# Reshaping a minibinder for a VapC toxin

A phenylalanine on one of the target's helices is the landmark of this binding site, with side chains from two binder helices gathered around its ring. The target is a VapC family toxin of a type II toxin-antitoxin system, from an unclassified Lacihabitans, and the binder is a 63-residue miniprotein.

Target sequence, which may be one domain of the protein: MATKIFLDTNIVLDLLDNQRQCHSEAVLLFDLIDNGEVLAYISESVVTTTDYILQKLLSKSFRVEFFKEISKKIQILSCNNLILDRAIILELEDLEDAILYQMAIENKIDYFISNDKKLLASGLKVLTIVQAADYLEIIKKPK

Starting binder: MSNYLYPNTPEGIAARKEALKTPKGKKRAMLDNEIYVAEFLIRVSGSEKAKKELKEKLKEAAQ

Predicted starting complex, target first:
Amino acid sequence: MATKIFLDTNIVLDLLDNQRQCHSEAVLLFDLIDNGEVLAYISESVVTTTDYILQKLLSKSFRVEFFKEISKKIQILSCNNLILDRAIILELEDLEDAILYQMAIENKIDYFISNDKKLLASGLKVLTIVQAADYLEIIKKPK
Amino acid sequence: MSNYLYPNTPEGIAARKEALKTPKGKKRAMLDNEIYVAEFLIRVSGSEKAKKELKEKLKEAAQ
């Protein structure tokens, strides 16, 4: 069965801004998604936050075209009342991070991919949180 | 890693950051990043819209 990964907002931003420090790793990760080697997931809030942040670097037509094309390759997950209730129990400083993490748990995600230092240091254990670079190292190992 | 208008070096990063503070510089920064995104979209999906946009953006960058 193909591995399921959830992409935090910072990963999508890394892909779409070629001057971000982790841009190269995001490109490699999306190559895996494009080749069908992993099943990738984001939330609707990742879409809206990415769109908002990238207004200064991409026109609306490019942002729309990007989401149109990646929706063919990436599944978008939704929040609900149960996910919110469970996310609050996590007591993370950033509620959006908690909601995304809980959403990934409920959808049986194998790896939560994020470069957010606070989230990486959070101590959350139910679902493995790794940086894009570290995930890429994991999959280089032969069977 | 783009080599068009703002290379991915400390100098290019600083230059783009300064450019984003003015309307003219913002247009140049957007042009640079849109060339990259168009190339990405062509590679992953063969987007015909991205092919058309890339051709126009490269002409603009050459000016």
């Amino acid at each position: 069965m193909a591995t399921k990964i959830f992409l935090d907002t910072n990963i999508v931003l890394d892909l779409l801004d070629n001057q971000r420090q982790c841009h190269s790793e995001a490109v490699l990760l999306f190559d895996l998604i494009d080749n069908g080697e992993v099943l990738a997931y984001i939330s609707e809030s990742v879409v809206t936050t990415t769109d908002y942040i990238l207004q200064k670097l991409l026109s609306k037509s490019f942002r729309v075209e990007f989401f149109k094309e990646i929706s063919k390759k990436i599944q978008i997950l939704s929040c609900n009342n149960l996910i919110l209730d469970r996310a609050i129990i996590l007591e993370l400083e950033d509620l959006e991070d908690a909601i995304l993490y809980q959403m990934a748990i409920e959808n049986k995600i194998d790896y939560f991919i994020s470069n957010d230092k606070k989230l990486l240091a959070s101590g959350l254990k139910v679902l493995t949180i790794v940086q894009a670079a570290d995930y890429l190292e994991i999959i280089k190992k032969p069977k | 890693m783009s080599n068009y208008l703002y290379p991915n070096t400390p100098e290019g990063i600083a230059a783009r950051k300064e450019a984003l503070k003015t309307p003219k510089g913002k247009k140049r920064a957007m042009l640079d990043n849109e060339i990259y995104v168009a190339e990405f979209l062509i590679r992953v999906s063969g987007s015909e819209k991205a092919k058309k946009e890339l051709k126009e953006k490269l002409k603009e960058a050459a000016q």

All structures and effects described here come from computation and may not reflect real binding.

The binder's second helix runs across the site, past that phenylalanine, the target's Phe62. Its opening loop and first helix meet the target loop from Asp17 to Gln19, while its third helix lies near the target's Phe62 and Glu65. Each step makes substitutions in the current lead, initially the starting binder, and is compared with it.

## Step 1: Glu34Gln + Tyr36Asn

Glu34Gln + Tyr36Asn is classed as strongly affinity-reducing in the prediction. In the second helix, Glu34 hydrogen-bonds to the side chain and backbone of the target's Ser59 and rests against Leu58 and Phe62. Glutamine keeps only the Leu58 contact. Asn36 gives up tyrosine's hold on the target's His23 and Leu15 backbone, bonding to Asn18 instead.

A charged carboxylate generally accepts hydrogen bonds better than an amide, which could explain the loss at Ser59, but this step cannot separate the two substitutions. Both are dropped.

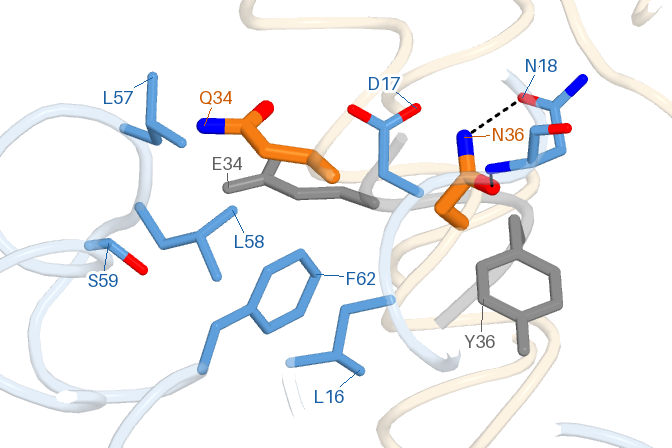
Glu34Gln + Tyr36Asn near the target's Leu16, Asn18, Leu58, Ser59 and Phe62, with old side chains in gray, new ones in orange and target residues in blue. Here and below, any dashes link polar atoms that lie close in one sampled model; some don't hold up in repeat predictions, and the text doesn't count them.

## Step 2: Arg16Leu

Basically, Arg16Leu pushes predicted binding downward. From the first helix, Arg16 forms a salt bridge with the target's Asp17, hydrogen-bonds to Gln19 and leans on Leu57. Leucine only rests against Gln19, and the binder's Pro7 and Asn8 lose their hydrogen bonds too. This polar loop seems to need arginine's reach and charge, so arginine stays.

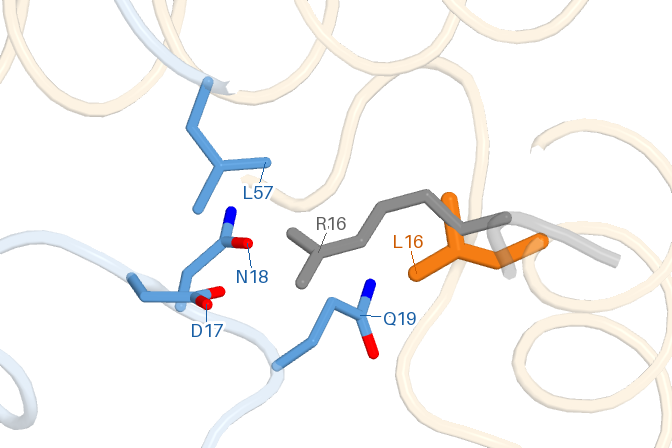
Arg16Leu beside the target's Asp17, Asn18, Gln19 and Leu57.

## Step 3: Ile13Leu

With Ile13Leu, modelled binding comes out weaker than for the current lead. Both isomers sit against the target's Gln19, so the local contact does not explain the drop. The binder's Pro7 does lose its backbone hydrogen bond to Gln19, hinting that the branching of this first-helix residue helps position the opening loop. Isoleucine is retained.

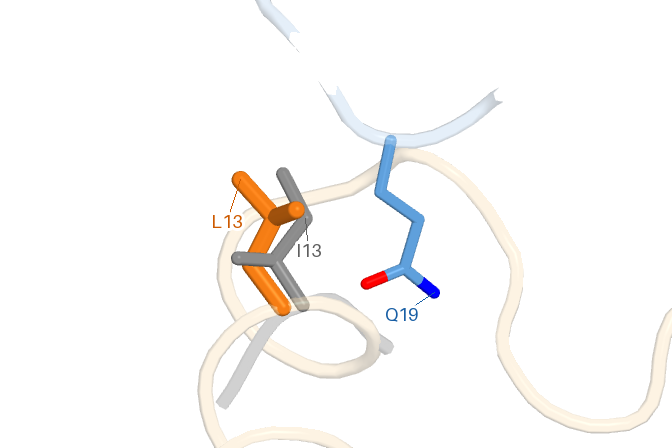
Ile13Leu next to the target's Gln19.

## Step 4: Tyr6Ala + Lys57Leu

When you put Tyr6Ala + Lys57Leu into the binder, expected affinity falls. Tyr6, in the opening loop, makes a backbone hydrogen bond to the target's Gln19, which alanine only grazes. The binder's Asn8 and Asn33 also lose their bonds to the target's Asn18 backbone. In the third helix, leucine meets the target's Phe62 just as lysine does. The contacts point toward a disturbed loop, though either substitution could be responsible, and neither is kept.

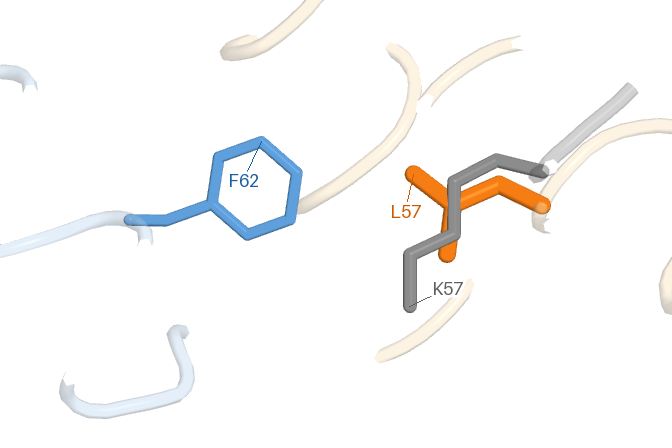
Lys57Leu beside the target's Phe62.

## Step 5: Leu5Glu + Val44Trp

The prediction classes Leu5Glu + Val44Trp as affinity-enhancing. Position 5 has no lasting target contact as either residue. Near the end of the second helix, Val44 touches the target's Asp34 and bonds through its backbone to Lys73. Tryptophan preserves both, spreads across Phe30, Ile33, Glu69, Ile70 and Lys73, and adds a hydrogen bond to the Glu69 backbone.

The large indole appears to fill a hydrophobic hollow that valine cannot reach into. That makes it the likelier contributor, although the substitutions arrive together. The pair becomes the current lead.

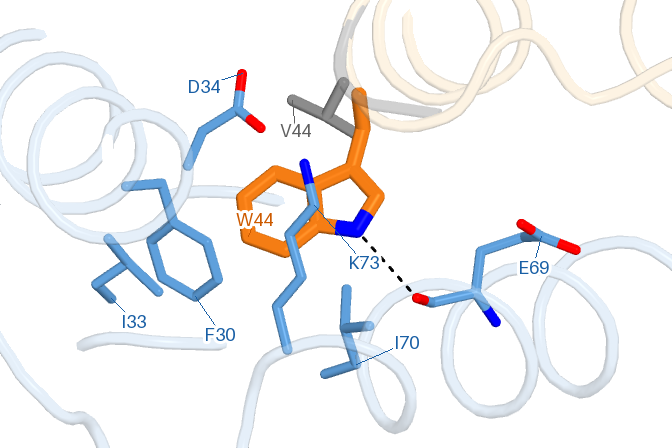
Val44Trp among the target's Phe30, Ile33, Asp34, Glu69, Ile70 and Lys73.

## Step 6: Tyr36Trp + Trp44Lys

Tyr36Trp + Trp44Lys pushes computed binding sharply downward. Lys44 forms a salt bridge with the target's Asp31 and still touches Asp34, but leaves Phe30, Ile33 and Ile70 behind. Trp36 reaches the target's Val27 while losing the Leu16 contact and the hydrogen bond to the Leu15 backbone.

A salt bridge at the rim is probably poor compensation for an emptied hollow, though the bulkier ring at 36 may share the blame. The current lead stands.

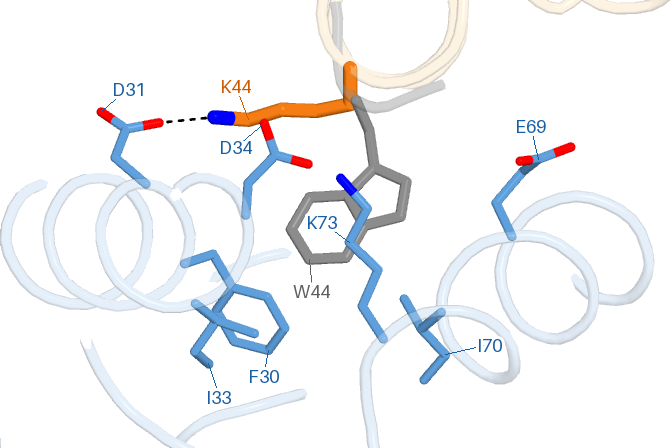
Trp44Lys with the target's Phe30, Asp31, Ile33, Asp34 and Ile70.

## Step 7: Lys49Trp

With Lys49Trp, predicted binding comes out stronger than for the current lead. In the third helix, Lys49 lies against the target's Glu65 alone. Tryptophan keeps that contact and extends over Ser61 and Phe62. Lysine makes no salt bridge here despite the neighboring acid, so a broad ring covering more of the target helix plausibly offers more than the charge. Trp49 joins Glu5 and Trp44 in the current lead.

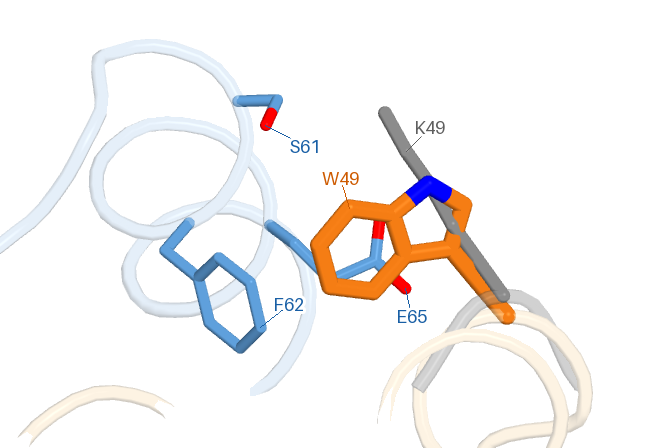
Lys49Trp against the target's Ser61, Phe62 and Glu65.

## Step 8: Gly12His

When you put Gly12His into the first helix, modelled affinity holds. Glycine and histidine both merely brush the target's Gln19. The opening loop trades contacts: Tyr6 and Asn8 lose their hydrogen bonds, while Tyr6 finds the target's His23 and Ser24 and Pro7 finds Asn18. These changes may cancel out, and glycine stays.

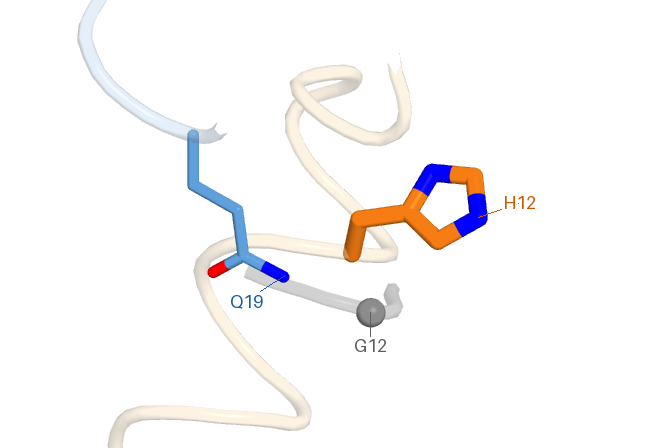
Gly12His near the target's Gln19.

## Step 9: Trp44Ala

Trp44Ala is classed as affinity-reducing in the model. Alanine retains the backbone hydrogen bond to the target's Lys73 but none of the ring's contacts, and the binder's Phe40 also loses touch with the target's Phe30. This single substitution isolates the value of the tryptophan side chain, supporting the idea that filling the hollow drove the gain in step 5. Trp44 stays.

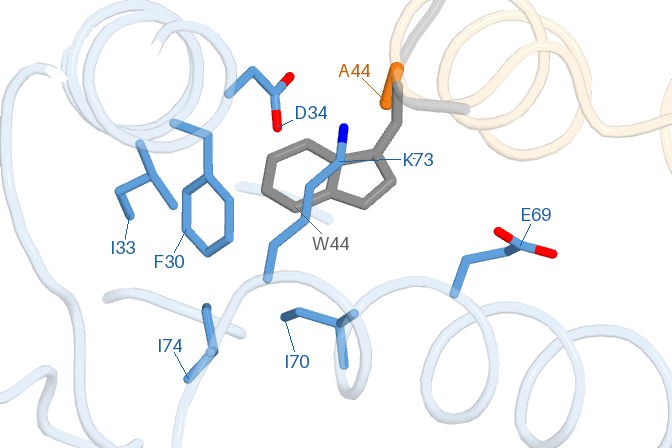
Trp44Ala facing the target's Phe30, Ile33, Glu69, Ile70 and Lys73.

## Step 10: Ala14Val + Tyr36Asn

Basically, Ala14Val + Tyr36Asn leaves predicted binding where it is. Position 14, in the first helix, stays clear of the target. Asn36 loses tyrosine's contacts with the target's Leu15 and Leu16, but still touches Asn18 and now hydrogen-bonds to His23.

A small polar residue can apparently serve here. That casts suspicion on Glu34Gln for the large loss in step 1, without proving it, since both the partner substitution and the background differ. The current lead is unchanged.

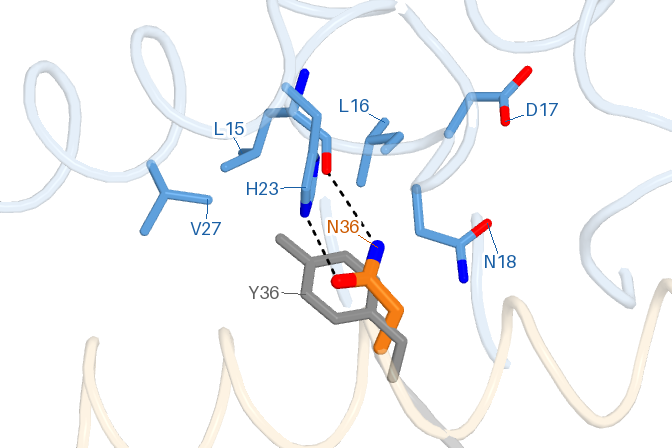
Tyr36Asn near the target's Leu15, Leu16, Asn18 and His23.

## Step 11: Asn33Leu

With Asn33Leu, computed binding comes out about equal to the current lead. Asn33, in the second helix, hydrogen-bonds to the target's Leu16 backbone and touches Leu57. Leucine cannot make that bond, but nestles against Asp17, Leu57 and Leu58. Hydrophobic contact seems a fair exchange in this mixed environment, and asparagine remains.

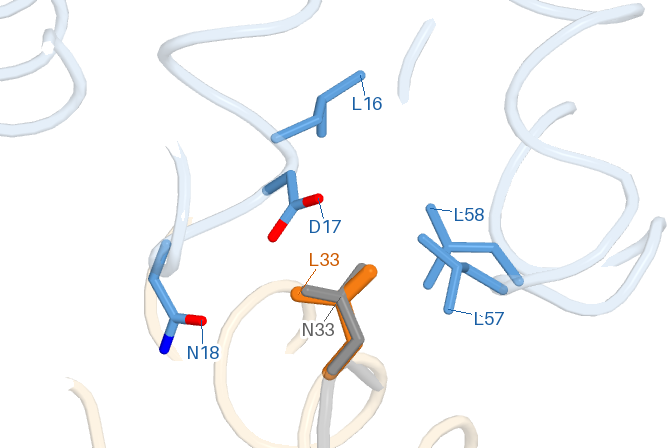
Asn33Leu among the target's Leu16, Asp17, Leu57 and Leu58.

## Step 12: Pro7Glu

When you put Pro7Glu into the opening loop, predicted affinity falls. Proline's backbone hydrogen bond to the target's Gln19 disappears, and glutamate finds no stable replacement. The binder's Tyr6 and Asn8 lose their hydrogen bonds as well, and Ile13 comes away from Gln19. Proline restricts backbone rotation, so it probably holds this stretch in a shape that suits the target. It is retained.

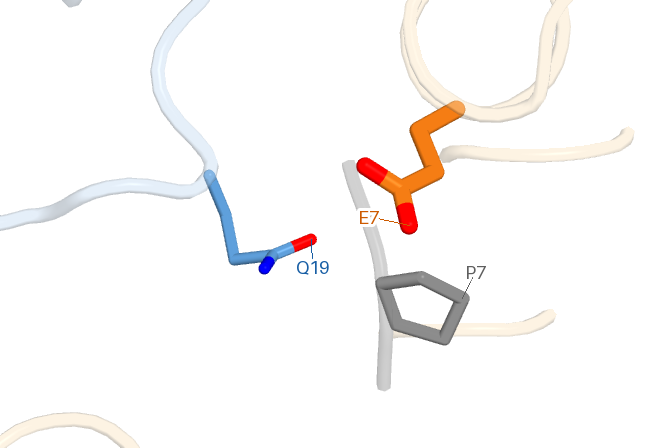
Pro7Glu near the target's Gln19, with the old binder laid onto the new pose.

## Step 13: Asn3Glu + Asn8Asp

The prediction classes Asn3Glu + Asn8Asp as affinity-neutral. Position 3 has no settled contact before or after. Asp8 loses asparagine's hydrogen bond to the target's Asn18 backbone and only skims Asn18 and Gln19. Meanwhile, the binder's Gly12 gains a backbone bond to Gln19, which may compensate. Neither substitution is carried forward.

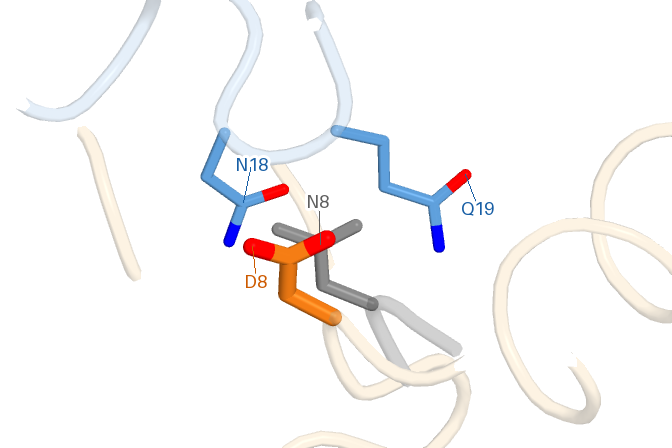
Asn8Asp beside the target's Asn18 and Gln19.

## Step 14: Tyr6Ser + Leu41Glu

Tyr6Ser + Leu41Glu pushes expected binding downward. Ser6 touches the target's Gln19 without tyrosine's backbone hydrogen bond. In the second helix, Leu41 lies against the target's Glu65, Phe66 and Glu69. Glutamate swaps the packing on Phe66 for a bond to its backbone, and the binder's Ser47 loses its bond to Glu65.

An acid placed between two acids is likely to be repelled, but the loop substitution could also contribute. Both are set aside.

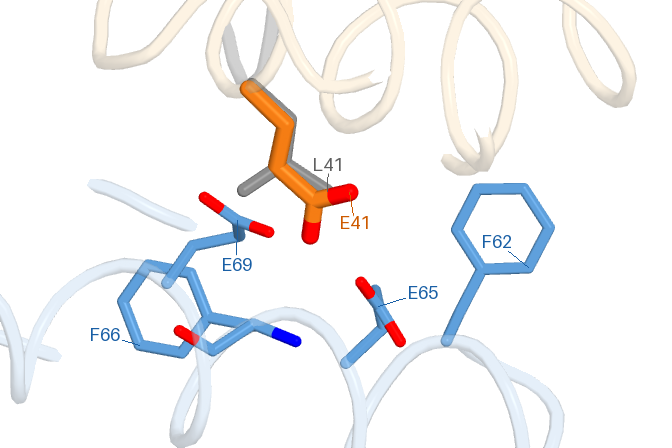
Leu41Glu near the target's Phe62, Glu65, Phe66 and Glu69.

## Step 15: Trp49Phe

With Trp49Phe, modelled binding comes out level with the current lead. Phenylalanine covers the target's Ser61, Phe62 and Glu65 just as tryptophan does. The advantage over lysine therefore seems to come from a flat, nonpolar ring, with no special need for indole. The current lead keeps tryptophan.

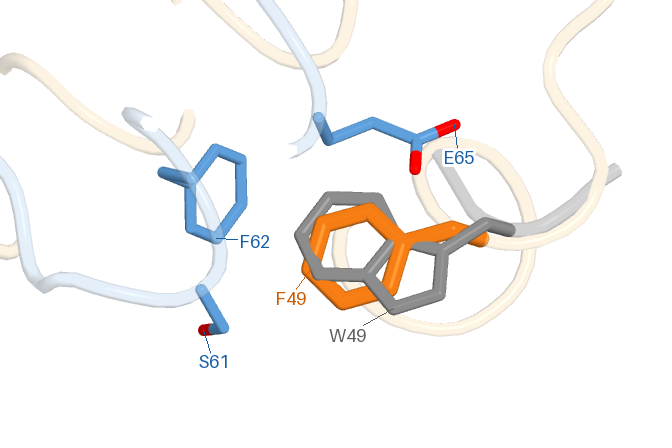
Trp49Phe against the target's Ser61, Phe62 and Glu65.

## Step 16: Met30Val

When you put Met30Val into the second helix, predicted affinity holds. Methionine stretches along the target loop from Lys56 to Ser59, whereas valine reaches only Leu57. The binder's Lys26 picks up a contact with the target's Lys56, perhaps offsetting the loss, though the contacts do not fully explain the tolerance. Methionine stays.

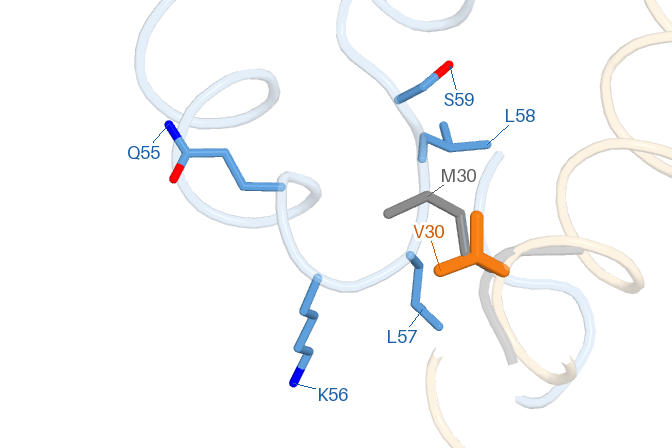
Met30Val beside the target's Lys56, Leu57, Leu58 and Ser59.

## The final design

The best design overall is the one from step 7, carrying Leu5Glu + Val44Trp + Lys49Trp. It is predicted to bind far better than the starting binder, and its interface is modelled with confidence.

Final binder: MSNYEYPNTPEGIAARKEALKTPKGKKRAMLDNEIYVAEFLIRWSGSEWAKKELKEKLKEAAQ

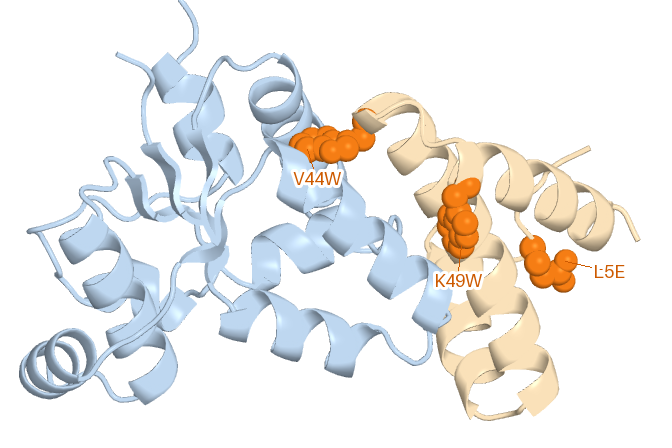
The whole final complex, with the target in pale blue, the binder in pale orange and side chains that differ from the start as orange spheres.

## What this target wants from a binder

The predictions favor aromatic side chains at two binder positions: tryptophan at 44, in the hollow lined by the target's Phe30, Ile33 and Ile70, and tryptophan or phenylalanine at 49, over Ser61, Phe62 and Glu65. The binder's Val37, Ala38 and Phe40 supply further hydrophobic contact, though they are untested. Keeping Leu41 against the target's Phe66 and Glu34 at its Ser59 looks prudent, on evidence from paired substitutions only.

At the target's polar Asp17 to Gln19 loop, the predictions favor the binder's Arg16 for its salt bridge, Pro7 probably for its rigidity, and isoleucine over leucine at 13. Tyr6 may matter too. Binder positions 8, 12, 30, 33 and 36 tolerate at least one alternative, without a predicted gain.

The changes to avoid, by these predictions, are shrinking the side chain at 44, removing the arginine at 16 and replacing the proline at 7. More tentatively, they also disfavor lysine at 44 and an acid at 41, between the target's glutamates.